# Fitting a nanobody to the helices of acyl carrier protein

The helical face of this acyl carrier protein, from Gammaproteobacteria, mixes two kinds of chemistry. Methionine and isoleucine side chains, which shun water, lie beside glutamates and an arginine, which are costly to pull out of it. A nanobody has to accommodate both with its binding loops, CDR1, CDR2 and CDR3.

Target sequence: MKEREEILTAIKEIMVEMFEMDEQAITLEARLYEDLDFDSIDAVDMIVRLKEMTGKAIKAEDFKTARTIGDVVEAVYKMLNG

Starting nanobody: QVQLVESGGGLVQAGGSLRLSCAASGFTSLLYESAWFRRAPGKEREFVAYILPLGDNAEYTDSVKGRFTISRDHAKNTVSLQMNSLRPEDTAVYYCAKRNILTSEEYDYWGQGTRVTVSA

Predicted structure:
Amino acid sequence: MKEREEILTAIKEIMVEMFEMDEQAITLEARLYEDLDFDSIDAVDMIVRLKEMTGKAIKAEDFKTARTIGDVVEAVYKMLNG
Amino acid sequence: QVQLVESGGGLVQAGGSLRLSCAASGFTSLLYESAWFRRAPGKEREFVAYILPLGDNAEYTDSVKGRFTISRDHAKNTVSLQMNSLRPEDTAVYYCAKRNILTSEEYDYWGQGTRVTVSA
Repeated sequence: MKEREEILTAIKEIMVEMFEMDEQAITLEARLYEDLDFDSIDAVDMIVRLKEMTGKAIKAEDFKTARTIGDVVEAVYKMLNG
Repeated sequence: QVQLVESGGGLVQAGGSLRLSCAASGFTSLLYESAWFRRAPGKEREFVAYILPLGDNAEYTDSVKGRFTISRDHAKNTVSLQMNSLRPEDTAVYYCAKRNILTSEEYDYWGQGTRVTVSA
């Protein structure tokens, strides 16, 4: 569970730094579009940053079913451990 | 205020091992790439290894591949370099460095270095 917490922390830092989001709003249950107004342009930028952070060949289709922050954390976790 | 402090250097015989450690203080972000560089007597500083902020993706200069392993522990805020099968040409001062992967293309933070001497 420690690695998932690290992934969540990194996602929060990216969102605060790059998208100027309120850190308190970024919870595992937060819905990307409905709660955070995270659109497809933001998703492209996030994918670029996640590639830089991990060195993994991350693609948009790796997140096509993700609706919450928790879904993103799990997708990254699987990529790092798969 | 941020600081990087290396430790673990010393004198070792060729074929031996050393483990270097870099203690990072004041760094609160997880978005740093961490690296080791070295400077041999009379030479310019050269890249040794880096490790990305998440996962275990690391890269090494060719001369140390298979012998050196970089690692990072976010909870302890440390970066380590395990050096095995040491050779006299590994003799150098070793530096820990960090860059914010989102905001900087250069390593902005450097330690003072720890000296490694490998005798024949």

Every structure and binding effect here comes from computation, and none is measured. Each variant is made from and compared with the reference, the best design so far. Residues are numbered sequentially along each chain, not by an antibody convention.

## Leu30Met

In the nanobody's CDR1, Leu30 rests against target Glu6 and Thr9, while its backbone hydrogen-bonds to target Glu13. With methionine here, predicted affinity increases, and this variant becomes the reference.

Met30 keeps those contacts and also reaches target Ala10 and Glu13, although binder Leu31 lets go of Ala10. The longer, flexible side chain probably follows the helix surface better.

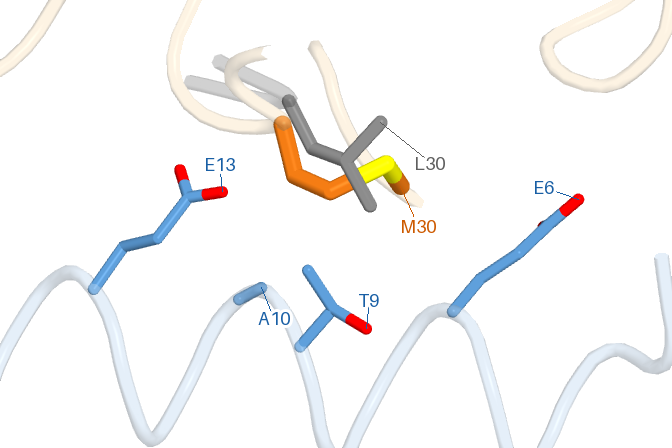
Leu30Met, with the old side chain in gray, the new one in orange, and target Glu6, Thr9, Ala10 and Glu13 in blue. Here and below, any dashes link polar atoms that lie close in one sampled model; the description keeps to bonds found in a majority of the models.

## Leu31Asp and Thr103Tyr

Binder Leu31 touches target Glu13 and Met53, and Thr103 in CDR3 touches target Glu17. Swapping them for aspartate and tyrosine sharply decreases predicted affinity.

Tyr103 hydrogen-bonds to Glu17 and Asp31 forms a salt bridge with target Arg49, but the aspartate also sits near Glu13 and Glu17. Binder Leu54 and Leu102 lose nonpolar contacts. Charge repulsion and lost packing may outweigh the new bonds.

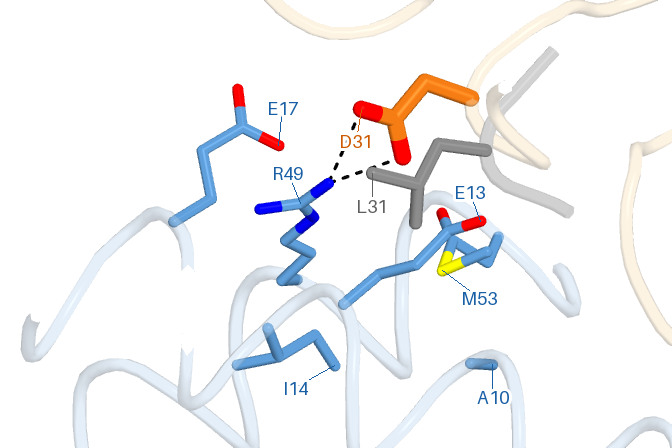
Leu31Asp with target residues including Glu13, Glu17, Arg49 and Met53.

## Met30Leu and Thr103Ser

Binder Met30, which spans target Glu6, Thr9, Ala10 and Glu13, returns to leucine, while Thr103, against target Glu17, becomes serine. Predicted affinity decreases.

Leu30 gives up the packing against Ala10 and Glu13, and Ser103 finds no lasting partner. Either loss could contribute.

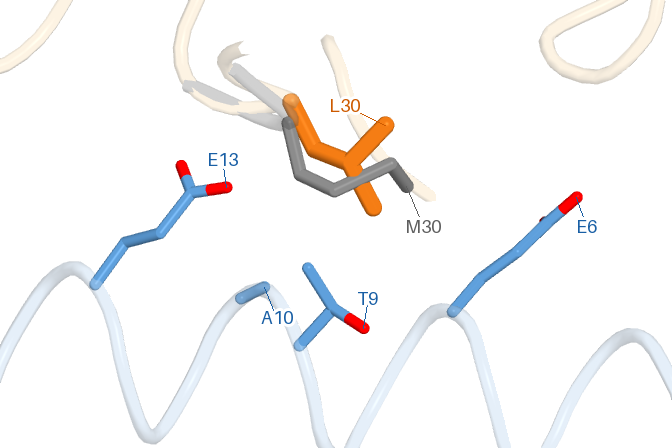
Met30Leu beside target Glu6, Thr9, Ala10 and Glu13.

## Pro53Trp

Pro53 in CDR2 lies against target Met53. Putting tryptophan there brings a large decrease in predicted affinity.

The nanobody can no longer be placed reliably, so its new contacts are unknown. The bulky ring may not fit, or the loop may need proline's rigidity.

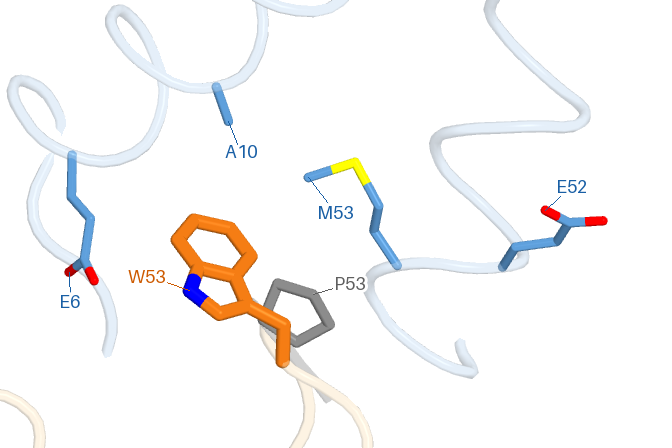
Pro53Trp with target Glu6, Ala10, Glu52 and Met53.

## Leu54Pro

Binder Leu54 nestles among target Ile7, Ala10, Met53 and Thr54, and shares a backbone-to-backbone hydrogen bond with Met53. When it becomes proline, predicted affinity decreases steeply.

The binding geometry is uncertain. Proline lacks both leucine's reach and a backbone NH, so it could disrupt packing and hydrogen bonding together.

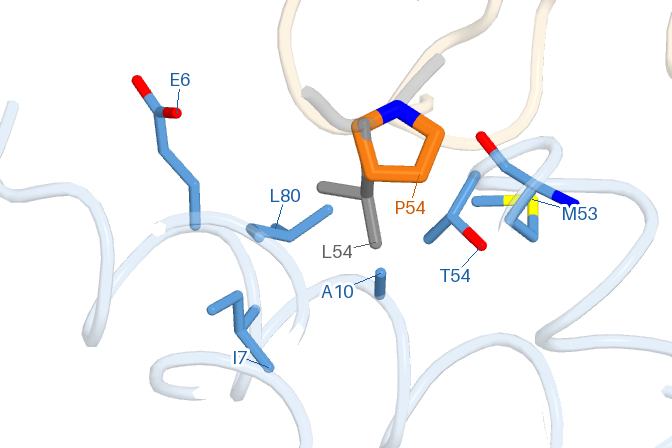
Leu54Pro laid onto the reference's pose, with target residues including Ile7, Ala10, Met53 and Thr54.

## Asp56Gly and Asn100Arg

Neither Asp56 in CDR2 nor Asn100 in CDR3 consistently touches the target. With glycine and arginine in their places, predicted affinity is essentially unchanged, and neither swap is kept.

Arg100 forms a salt bridge with target Glu17, while Gly56 stays out of contact. The bridge may be worth little in this setting, or the glycine may offset it.

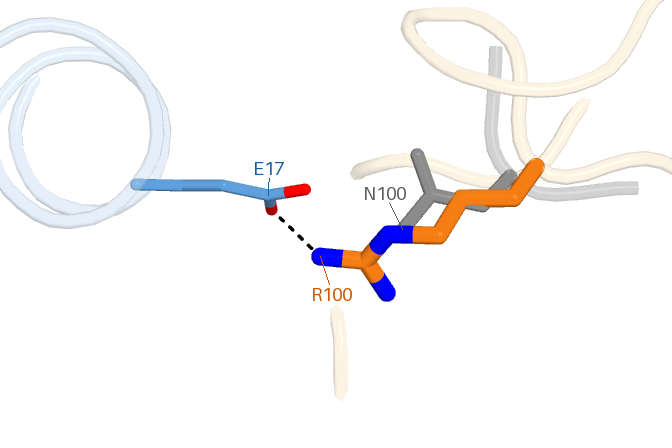
Asn100Arg and target Glu17.

## Leu31Tyr

Tyrosine replaces binder Leu31, which sits against target Glu13 and Met53. Predicted affinity decreases greatly.

No dependable arrangement of the complex emerges. One plausible reading is that a space suited to leucine cannot take a long, rigid aromatic group.

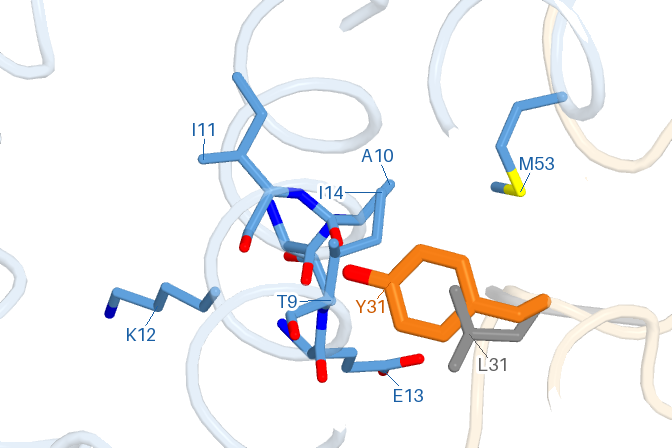
Leu31Tyr overlaid on the reference's pose, with target residues including Ala10, Glu13, Ile14 and Met53.

## Leu52Met and Pro53Val

In CDR2, Leu52 contacts target Met53 and Thr54, and Pro53 contacts that same methionine. Changing them to methionine and valine decreases predicted affinity.

Met52 shifts to target Thr54 and Gly55, while Val53 touches Met53 and adds a backbone hydrogen bond to it. Elsewhere, binder Arg99 gains a salt bridge with target Glu52 and binder Leu31 regains target Ala10, but binder Met30 loses its packing against target Glu13. These mixed changes do not readily explain the decrease.

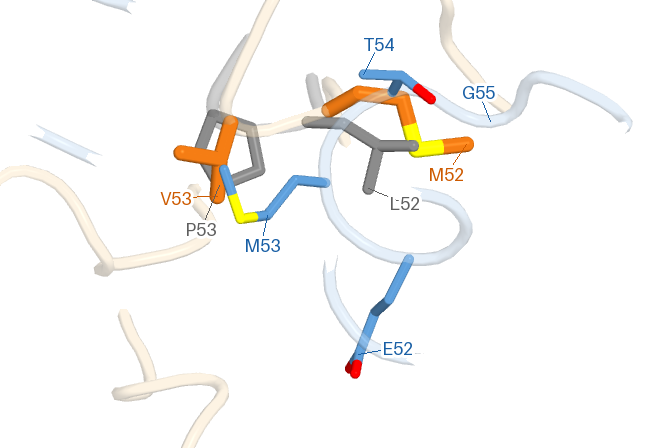
Leu52Met and Pro53Val with target Glu52, Met53, Thr54 and Gly55.

## Met30Leu and Glu33Ile

This variant puts leucine in place of binder Met30, which lies along the target helix from Glu6 to Glu13, and isoleucine in place of CDR1's Glu33, which has no regular target partner. The result is a decrease in predicted affinity.

Ile33 also stays clear of the target. Leu30 again covers less of the helix, the likely cost, even though binder Leu31 picks up target Ala10.

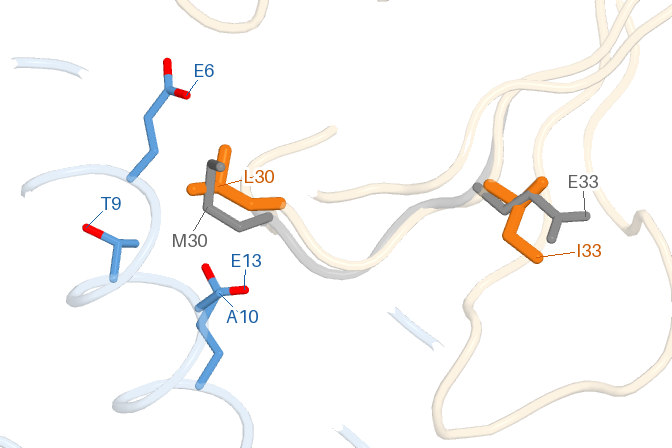
Met30Leu and Glu33Ile with target Glu6, Thr9, Ala10 and Glu13.

## Leu31Asp

Here aspartate replaces binder Leu31, the neighbor of target Glu13 and Met53, with no accompanying swap. Predicted affinity decreases sharply.

Asp31 makes a backbone hydrogen bond to Glu13, but brings its own negative charge close and leaves Met53. Binder Met30 and Leu102 also lose contacts. This swap is damaging by itself, probably through repulsion and lost nonpolar packing.

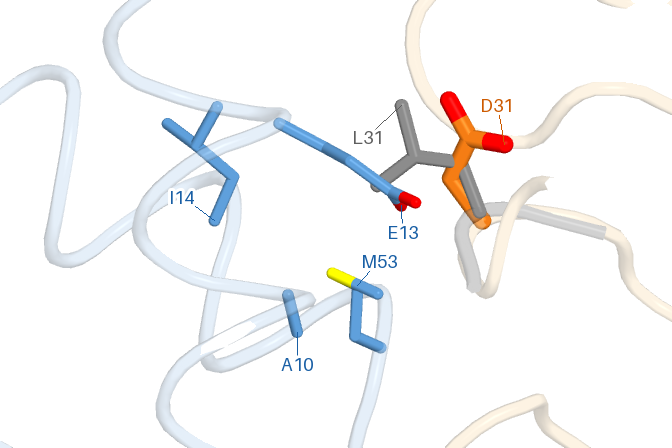
Leu31Asp among target Ala10, Glu13, Ile14 and Met53.

## Met30Gly and Leu102Phe

Binder Met30, on target Glu6, Thr9, Ala10 and Glu13, becomes glycine. Leu102 in CDR3, on target Ile14, Met18 and Arg49, becomes phenylalanine. Together they greatly decrease predicted affinity.

Gly30 retains only the backbone bond to Glu13. Phe102 leaves Ile14 but adds target Glu52 and Met53. The missing methionine side chain is a likely cause, though this pair alone cannot establish that.

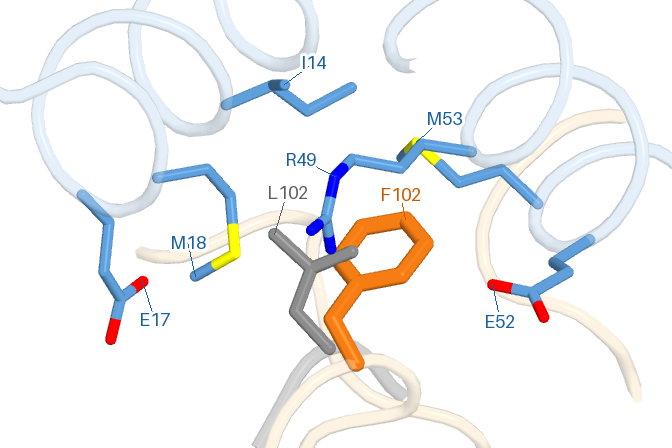
Leu102Phe with target residues including Ile14, Met18, Arg49, Glu52 and Met53.

## Leu102Gln

Glutamine takes over from binder Leu102 beside target Ile14, Met18 and Arg49. Predicted affinity decreases.

Gln102 holds on to Arg49 alone, and binder Ile101 loses target Met53. A polar amide seems a poor match for this largely greasy patch.

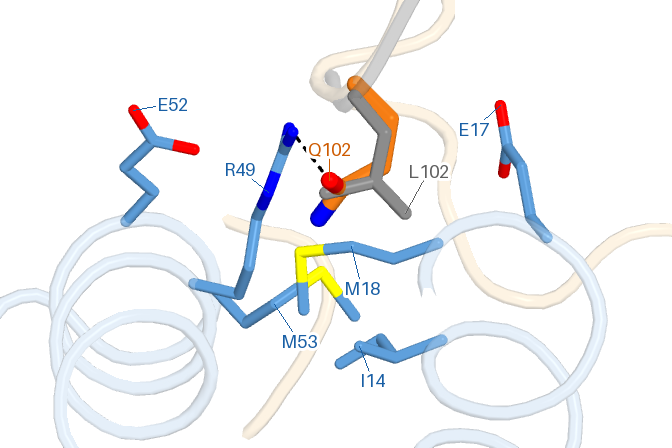
Leu102Gln with target residues including Ile14, Met18 and Arg49.

## Ser29Phe and Leu31Val

In CDR1, Ser29 hydrogen-bonds to target Glu13, while Leu31 leans on target Glu13 and Met53. With phenylalanine and valine at these positions, predicted affinity decreases.

Phe29 touches Glu13 without the hydrogen bond. Val31 keeps leucine's partners and adds a backbone bond to Glu13, but binder Leu102 loses target Met18. The missing hydroxyl, the shorter valine or both could be responsible.

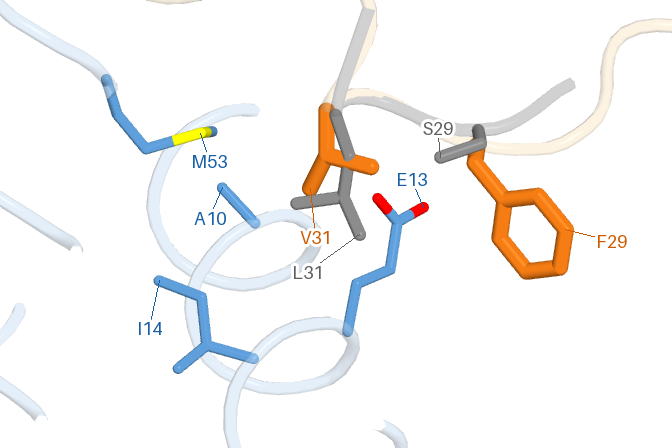
Ser29Phe and Leu31Val with target Ala10, Glu13, Ile14 and Met53.

## Leu102Phe

Binder Leu102, against target Ile14, Met18 and Arg49, now becomes phenylalanine as a single swap. Predicted affinity increases, giving a new reference that carries Met30 and Phe102.

The ring keeps leucine's contacts and extends to target Glu52 and Met53, apparently filling the patch more fully. This also points to Met30Gly as the liability in the earlier pair.

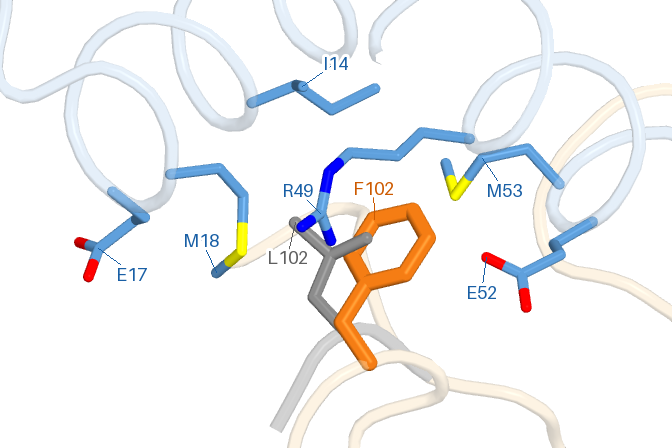
Leu102Phe amid target Ile14, Glu17, Met18, Arg49, Glu52 and Met53.

## Met30Gly and Ile101Thr

Glycine replaces binder Met30, along target Glu6, Thr9, Ala10 and Glu13, and threonine replaces CDR3's Ile101, on target Met53. A large decrease in predicted affinity follows.

Gly30 offers only its backbone bond, and Thr101 merely grazes target Glu52. Both swaps strip away nonpolar surface, which probably accounts for the drop.

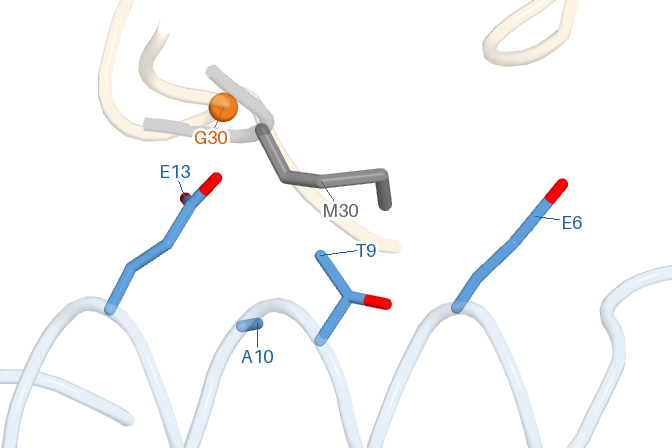
Met30Gly beside target Glu6, Thr9, Ala10 and Glu13.

## Pro53Thr

Binder Pro53, resting on target Met53, becomes threonine. Predicted affinity decreases steeply.

Thr53 hardly reaches the methionine. Binder Asn57 gains a hydrogen bond to the backbone of target Thr54, but binder Leu31, His74 and Phe102 lose target Met53, Glu6 and Glu52, respectively. Such scattered losses suggest that proline shapes the loop in a way that helps seat the whole nanobody.

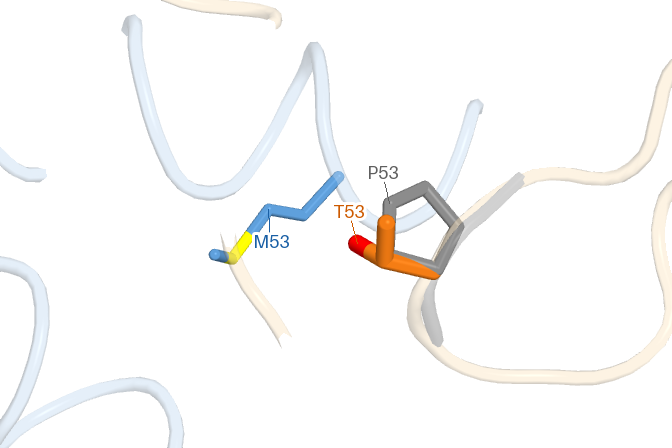
Pro53Thr and target Met53.

## Phe102Glu

Binder Phe102 covers target Ile14, Met18, Arg49, Glu52 and Met53. Swapping it for glutamate greatly decreases predicted affinity.

Glu102 lies against Arg49 and forms a salt bridge with it, but abandons the other contacts and sits near negatively charged target Glu17. The ion pair apparently cannot pay for the repulsion and lost packing.

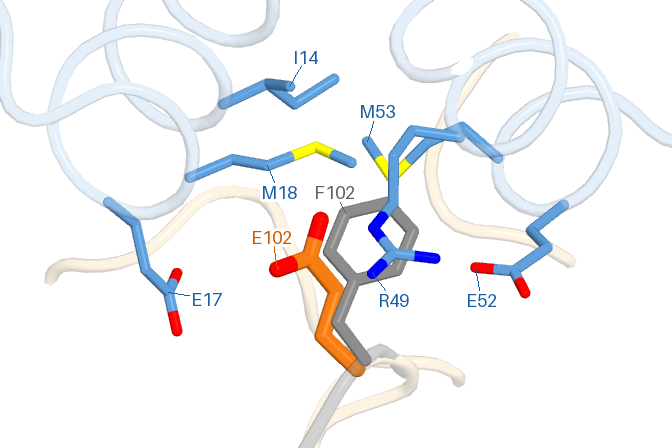
Phe102Glu with target residues including Ile14, Glu17, Met18 and Arg49.

## Glu33Ile and Asn100Arg

Binder Glu33 and Asn100, neither in sustained contact with the target, become isoleucine and arginine. Predicted affinity increases, and both swaps join the reference.

Arg100 forms a salt bridge with target Glu17, Ile33 remains out of contact, and binder Met30 loses its packing against target Glu13. Removing an acid and adding a base may suit this glutamate-rich face. Neither swap can take the credit alone, since each appears in an earlier pair that brings no gain.

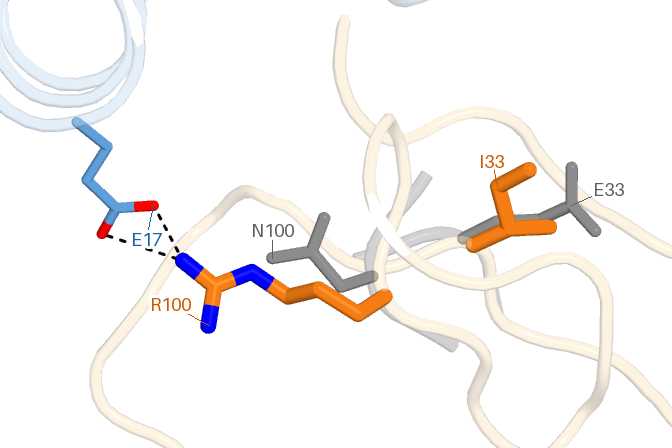
Glu33Ile and Asn100Arg with target Glu17.

## What this target wants

The best design overall carries Leu30Met, Glu33Ile, Asn100Arg and Leu102Phe. Its predicted affinity is far higher than the starting nanobody's, and its interface is modelled with confidence.

Final nanobody: QVQLVESGGGLVQAGGSLRLSCAASGFTSMLYISAWFRRAPGKEREFVAYILPLGDNAEYTDSVKGRFTISRDHAKNTVSLQMNSLRPEDTAVYYCAKRRIFTSEEYDYWGQGTRVTVSA

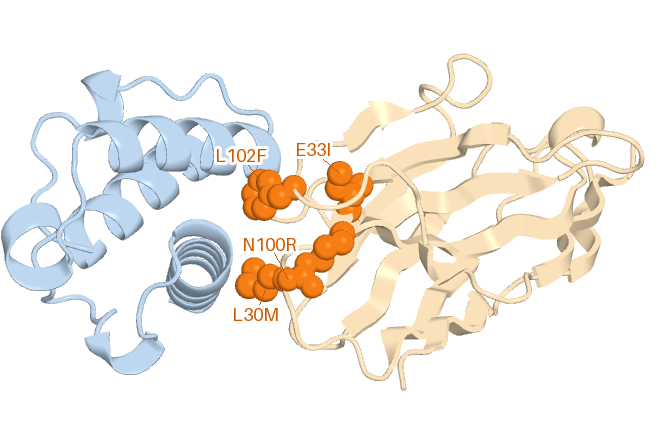
The whole final complex, with the target in pale blue, the nanobody in pale orange and the side chains that differ from the start as orange spheres.

The predictions favor a nonpolar collar around target Met53, built from binder Leu31, Leu52, Pro53, Leu54, Ile101 and Phe102. Among the residues tried, they prefer a medium-sized leucine at 31, a rigid proline at 53, leucine with its backbone hydrogen bond at 54, and an aromatic ring at 102. Along target Glu6, Thr9 and Ala10, they favor a long, flexible methionine at binder position 30, with framework His74 also touching Glu6.

Polar contacts complete the favored interface: binder Ser29 and the Met30 backbone bond to target Glu13, and binder Arg100, introduced together with Ile33, pairs with target Glu17.

The predictions argue against acids at binder positions 31 and 102, even when they can pair with target Arg49. They also disfavor bulky rings at 31 and 53, proline at 54, and trading the nonpolar contact residues for glycine or polar side chains.